Engineer: The target is a DUF538 domain-containing protein from seed plants: MSSQVSENHRENAEVFTDPAICKQKSLELLEQINMPKGLLPLDDLIEVGRNHQTGFVWLKQKKAKEHRFKKIGKLVWYDTEVTAFIEDRRMKKLTGVKSKEILIWVTISDISIQDPEFQKITFATPTGISKAFPVSAFEE

The starting design is a 67-residue minibinder: QTESERLMDEIKRLLREIGEYFSPKEQKVAEMHFLIDDDMPDEERKALIRKIIRGLREIIRRRRAQQ

Computed backbone of the complex, before any changes:
């Protein structure tokens, strides 16, 4: 009985595998949780899944991608699979996302908009270091 | 040629010696790089960079002592 709960994040999920639909669903997901549509600029999606009961999501692409957010001068890397638990204005336990800092990649494990009035989005690392950026940097 | 540029060059030199792998105990120092912001006041930015440099040098010192 209780062991089946740990399997269900993907099993009971809504899953899409058509690339055009995957792109559409990724943009819809961000809009529905009040996140900027440019936050996940993944172009070659091959699978998108969302468990509406647990909030678990995954986005698979053919290959890892680097994207430069020009307004804030940050290079962000997205792995072949990005996963998170989503809430309104938050992605928790984020995997597959790293920020390039000088010569190293820094893991980003949480993204949130803590107060939408201030138009800021906060990225946090696993050890709790965080930085806020203007939401407008991610709206393309 | 600026002081900020010289400090950043020092970070690059230290990171080349350390490599891309940071142990769990070293992770905080690696993640502090995320705080560097072009918009922060210059003295605050330099102080942060110097703190990072000290942390990287300590990582190197400890790794060498374990040889």
């Amino acid at each position: 009985m209780s062991s089946q709960v740990s399997e269900n994040h993907r099993e009971n999920a809504e899953v899409f595998t058509d690339p055009a639909i995957c792109k559409q669903k990724s943009l819809e997901l961000l809009e529905q949780i009040n996140m900027p549509k440019g936050l996940l600029p993944l172009d070659d999606l091959i699978e998108v899944g969302r468990n509406h009961q647990t909030g678990f999501v995954w986005l698979k692409q053919k290959k890892a991608k680097e994207h430069r957010f020009k307004k804030i001068g940050k290079l962000v890397w997205y792995d072949t699979e990005v996963t998170a638990f989503i809430e309104d204005r938050r992605m928790k336990k984020l995997t597959g996302v790293k920020s390039k800092e000088i010569l190293i990649w820094v893991t980003i494990s949480d993204i949130s908009i803590q107060d939408p009035e201030f138009q800021k989005i906060t990225f946090a690392t696993p050890t709790g270091i965080s930085k806020a950026f203007p939401v407008s940097a991610f709206e393309e | 040629q600026t002081e900020s540029e010289r400090l950043m060059d020092e970070i690059k030199r230290l990171l080349r010696e350390i490599g891309e792998y940071f142990s769990p105990k070293e992770q905080k120092v690696a993640e502090m790089h995320f705080l560097i912001d072009d918009d922060m006041p210059d003295e605050e930015r330099k102080a942060l960079i110097r703190k990072i440099i000290r942390g990287l040098r300590e990582i190197i010192r400890r790794r060498r002592a374990q040889q």

How does it sit?

Analyst: Every structure and effect described here comes from computational prediction, not measurement. On the binder's first helix, M8, I11, K12, L15 and R16 cover the target loop at I102 and L103. On the second, E31 hydrogen-bonds to target T125 and T127, while K28, M32 and L35 surround target I129. Binder H33 meets target I102 and I104, and F34 lies across the target's strands, including S99, E101, F123, K131 and F133. In the following loop, D37 forms a salt bridge with target K131.

Engineer: How does binding shift, if at all, with the binder edits F34W and L35Y?

Analyst: It is predicted to shift sharply downward. No reliable pose emerges. The larger rings may crowd the target's strands, but their effects cannot be separated.

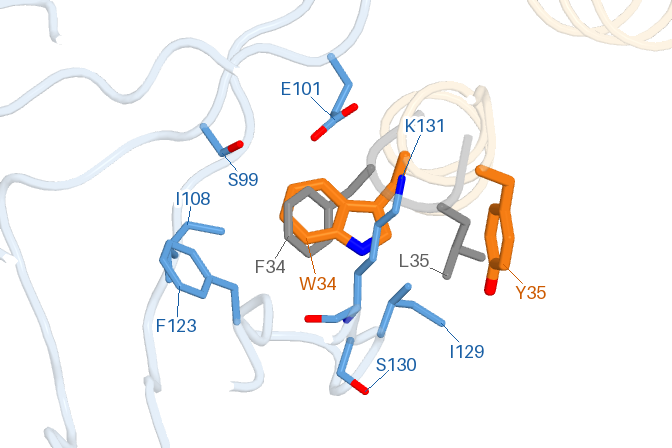
F34W and L35Y near target F123, I129 and K131, with old side chains gray, new ones orange and target residues blue. Each close-up shows one of several predicted models, with close polar atoms joined by dashes; some don't hold up in repeat predictions, and the text doesn't count them.

Engineer: Do M8L, K28V and F34L make a better or a worse binder?

Analyst: A far worse one, by prediction. The old residues touch target I102, I129 and the strand surface, respectively. The variant's placement is uncertain, so contacts cannot identify the cause.

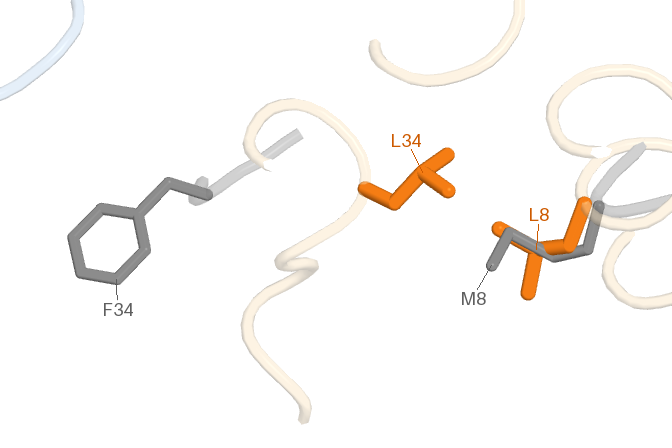
F34L and M8L, with the old binder overlaid on the new pose.

Engineer: Is combining M8L, Q27L and F34E harmful or helpful?

Analyst: Very harmful, the prediction suggests, and the pose is unsettled. Binder Q27 only grazes target T127 beforehand. Putting a charge where F34 meets the target's aromatic rings could be costly, though this step does not isolate it.

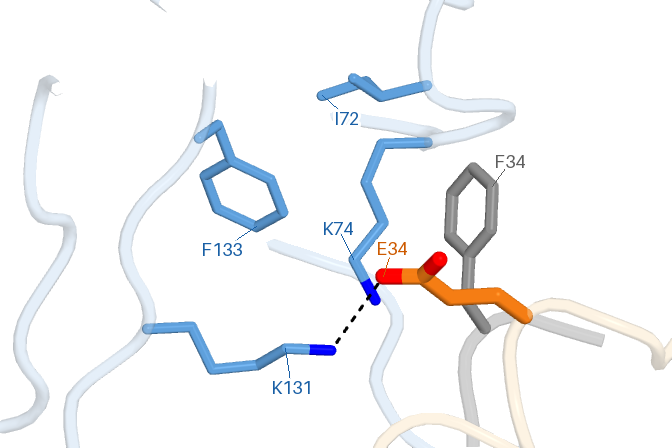
F34E with target I72, K74, K131 and F133, the old binder overlaid on the new pose.

Engineer: Do Q27E, K28Y and M32L disrupt association?

Analyst: Yes, predicted association is severely disrupted. Two of the side chains around target I129 change shape, which may spoil their fit, but there is no dependable pose to check.

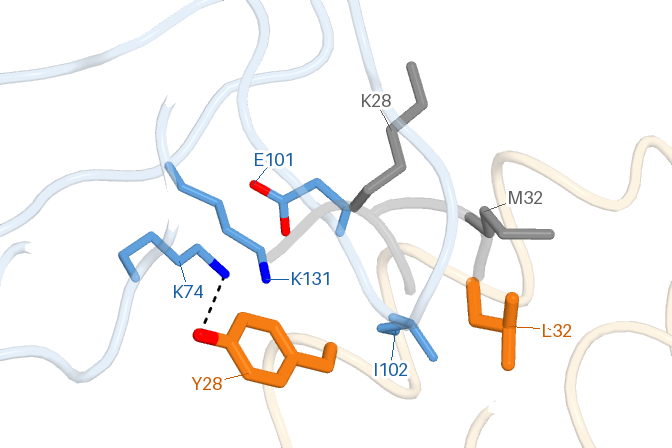
K28Y and M32L with target K74, E101, I102 and K131, the old binder overlaid on the new pose.

Engineer: Which way does binding move with Q27Y and F34D?

Analyst: Far downward in the prediction, with no clear placement. A short, charged aspartate seems poorly suited to the surface F34 covers, although the tyrosine may contribute.

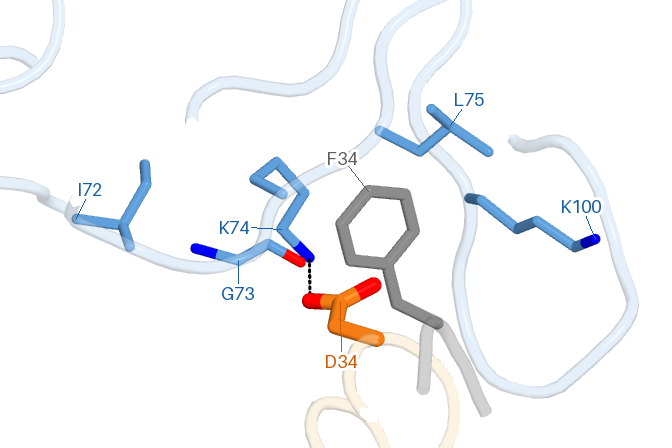
F34D with target I72, K74 and K100, the old binder overlaid on the new pose.

Engineer: Is the binder better or worse with E31L alone?

Analyst: It is expected to be much worse, and its pose becomes uncertain. Glutamate hydrogen-bonds to both target threonines and to the backbone of T127. Leucine's side chain cannot, which probably explains the drop.

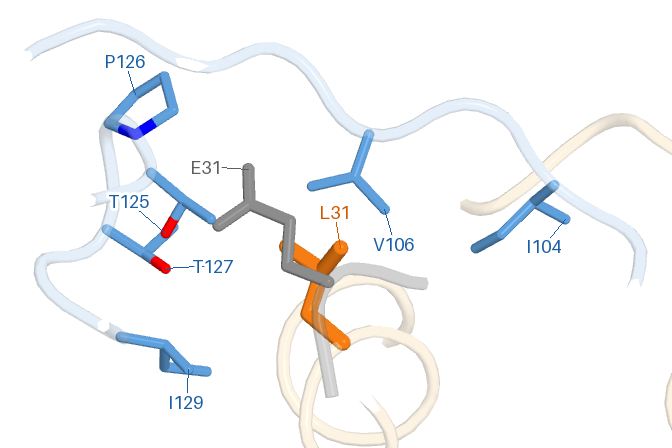
E31L beside target V106, T125, T127 and I129.

Engineer: Do A30M and E31M help or harm?

Analyst: They harm predicted binding greatly, leaving no trustworthy pose. Methionine also lacks the carboxylate of E31. Enlarging A30, which just brushes target I104 and V106, has an unknown share in the result.

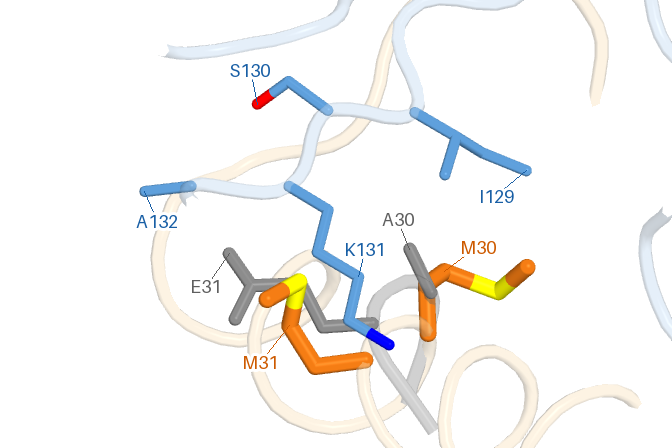
E31M and A30M with target I129, S130 and K131, the old binder overlaid on the new pose.

Engineer: Do Y21D and A30Q disrupt association?

Analyst: No, modelled association is strongly promoted, and this variant replaces the start as the incumbent. Binder Q30 reaches the backbone of target W105 with a hydrogen bond that alanine cannot offer, while F34 loses contact with target E101. The bond may help, but Y21D could matter too, even though neither residue at 21 holds a target contact.

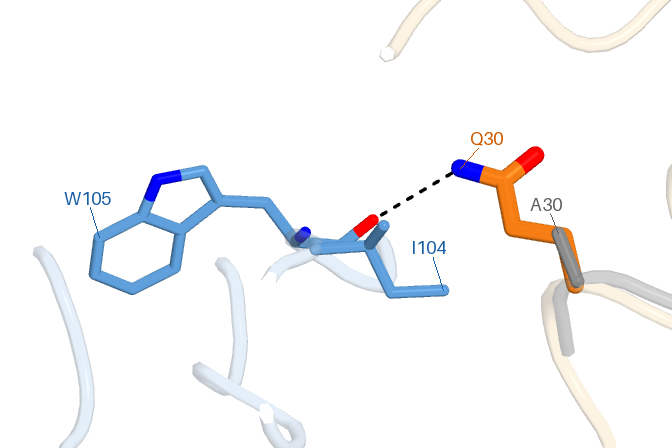
A30Q beside target I104 and W105.

Engineer: How does binding shift when H33L is added?

Analyst: Upward, as computed, giving a new incumbent. Histidine touches target E101 and I104 by this point, and leucine keeps only I104. Binder Q30 also settles against I104, F34 regains target E101, and the backbone of I36 hydrogen-bonds to target K131. A nonpolar partner for the isoleucine plausibly seats the helix better.

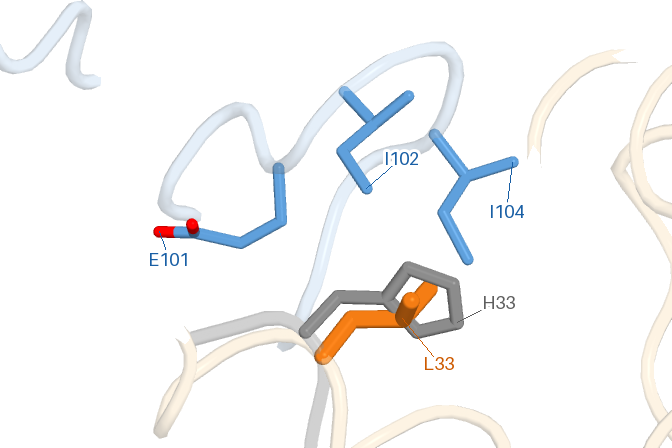
H33L beside target E101, I102 and I104.

Engineer: Do F34L and I49L give a better or a worse binder?

Analyst: Neither; predicted binding stays comparable, and the incumbent stands. Of the ring's many partners, L34 retains only target S130 and K131, and the I36 backbone bond goes. New contacts may compensate: binder E31, L33 and I36 meet target I129, E101 and I102, respectively.

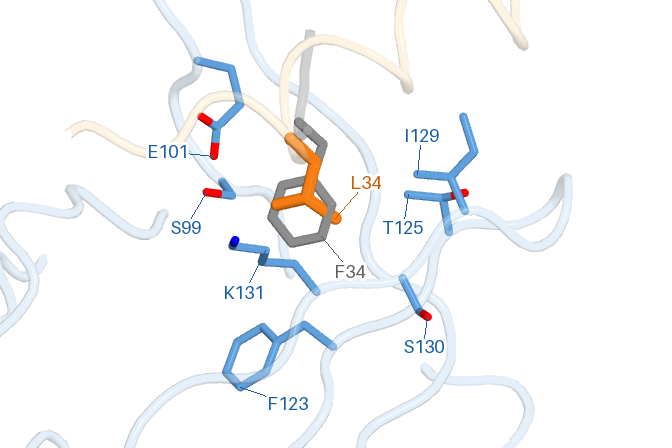
F34L near target F123, S130 and K131.

Engineer: Are K12M, R16M and E31N harmful or helpful?

Analyst: Very harmful, going by the prediction, with no convincing pose. Asparagine may be too short to reproduce the bonds of E31, but the binder also loses two positive side chains lying against target L103.

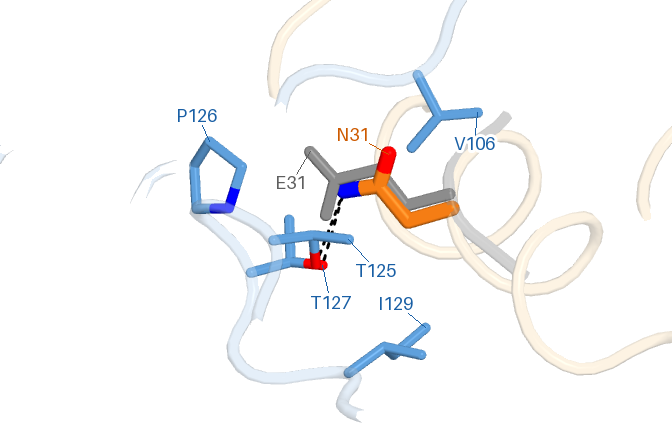
E31N near target V106, T125 and T127.

Engineer: Does E31L disrupt association in this incumbent?

Analyst: Yes, computed association suffers badly. Here a pose survives: L31 rests against target T125, T127 and I129 without the hydrogen bonds. Binder Q27, K28 and Q30 also lose their respective links to target T127, I129 and W105. Nonpolar contact apparently cannot replace the glutamate's polar grip.

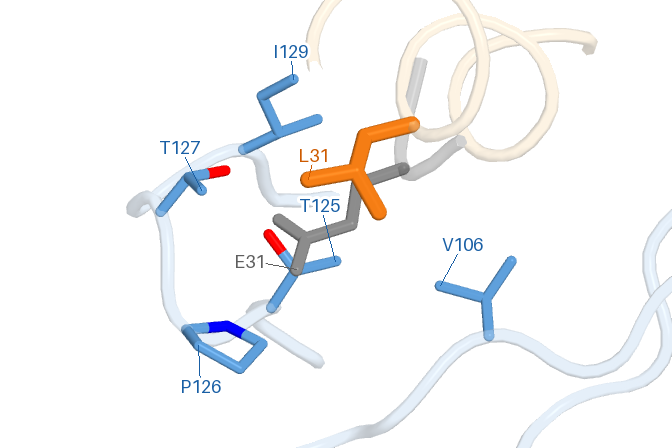
E31L beside target T125, T127 and I129.

Engineer: What shift comes with Q27H, E31M and L33K?

Analyst: A steep predicted fall, with the pose unresolved. The E31 carboxylate is again missing, a charge replaces the leucine against target I104, and a partner of target T127 changes. Any of these could contribute.

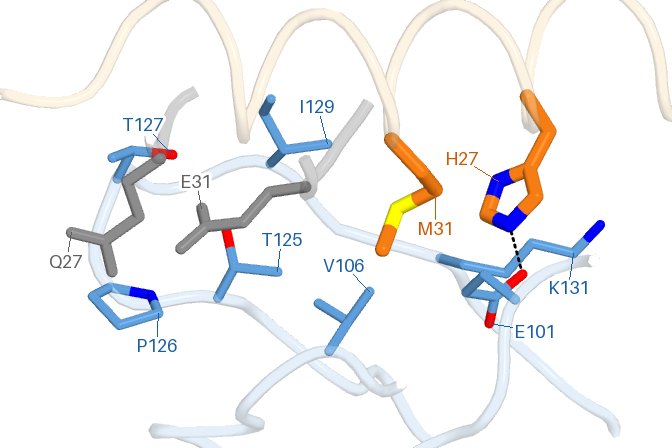
E31M and Q27H near target T125, T127 and I129.

Engineer: Is I49L by itself better or worse?

Analyst: Neither; expected binding is about the same, so it is not kept. This third-helix position has no lasting target contact with either residue. That suggests F34L is also roughly neutral in their earlier pairing.

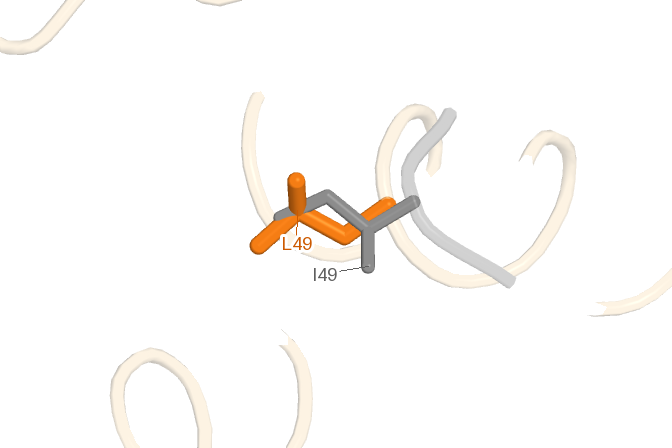
I49L, with no target residue near enough to draw.

Engineer: Do K25S, Q30A and F34L harm or help?

Analyst: They help, according to the prediction, and all enter the incumbent. Binder A30 gives up the bond to target W105, L34 touches only target K131, and position 25 stays off the interface. Binder E31 gains target I129 and L33 gains target E101, while Q27 leaves target T127 and the I36 backbone bond disappears. These contacts do not readily explain the improvement.

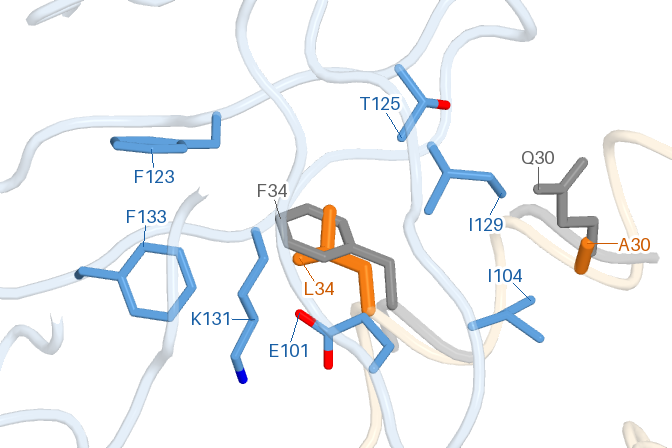
F34L and Q30A near target I104, F123 and K131.

Engineer: Is association disrupted by M32I, L33K and I36M?

Analyst: Yes, heavily in the prediction, and no firm pose remains. Lysine may suit target I104 poorly, despite nearby E101, and branched isoleucine may fit target I129 less well than methionine. Binder I36 only skims target K74 and I102 beforehand. No single edit can be blamed.

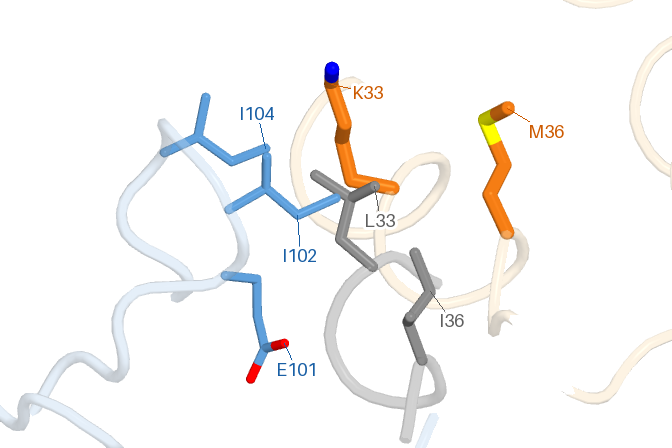
L33K and I36M near target E101, I102 and I104.

Engineer: How does binding shift with L15G and D37H?

Analyst: Far downward, as modelled. Glycine gives up leucine's contacts with target I102 and L103 and may loosen the helix. Histidine loses the salt bridge to target K131, and binder K28, E31 and M32 all leave target I129. Either edit could be responsible.

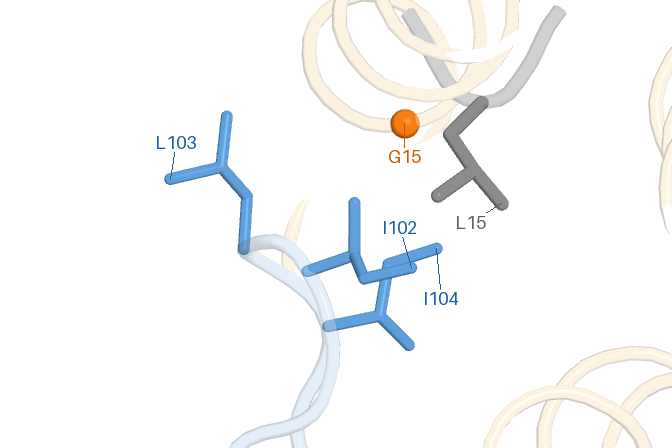
L15G beside target I102, L103 and I104.

Engineer: Which design ranks best overall?

Analyst: The one carrying Y21D, K25S, H33L and F34L, with alanine restored at 30. It is predicted to bind far better than the start: QTESERLMDEIKRLLREIGEDFSPSEQKVAEMLLLIDDDMPDEERKALIRKIIRGLREIIRRRRAQQ

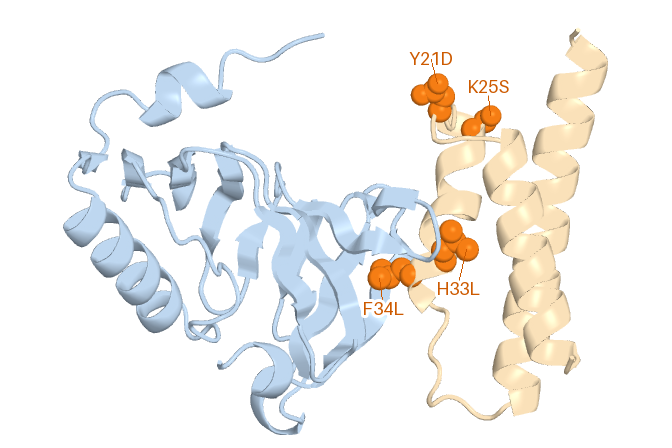
The final complex, with the target pale blue, the binder pale orange and side chains that differ from the start as orange spheres.

Engineer: What does this target want from a binder?

Analyst: Most clearly, the predictions favor glutamate at binder position 31, bonded to target T125 and T127. Every variant replacing it fares far worse. They also favor leucine over histidine at 33, against target I104.

The best design keeps the first helix, including L15, over target I102 and L103. It also keeps the aliphatic portions of K28, M32 and L35 around target I129, and the acidic D37 against target K131, though no step isolates these. Position 34 accepts phenylalanine or, in the later designs, leucine, and the hydrogen bond from position 30 appears dispensable.

The predictions disfavor combinations containing an acid or tryptophan at 34, lysine at 33 or glycine at 15, with the caution that each comes with other edits.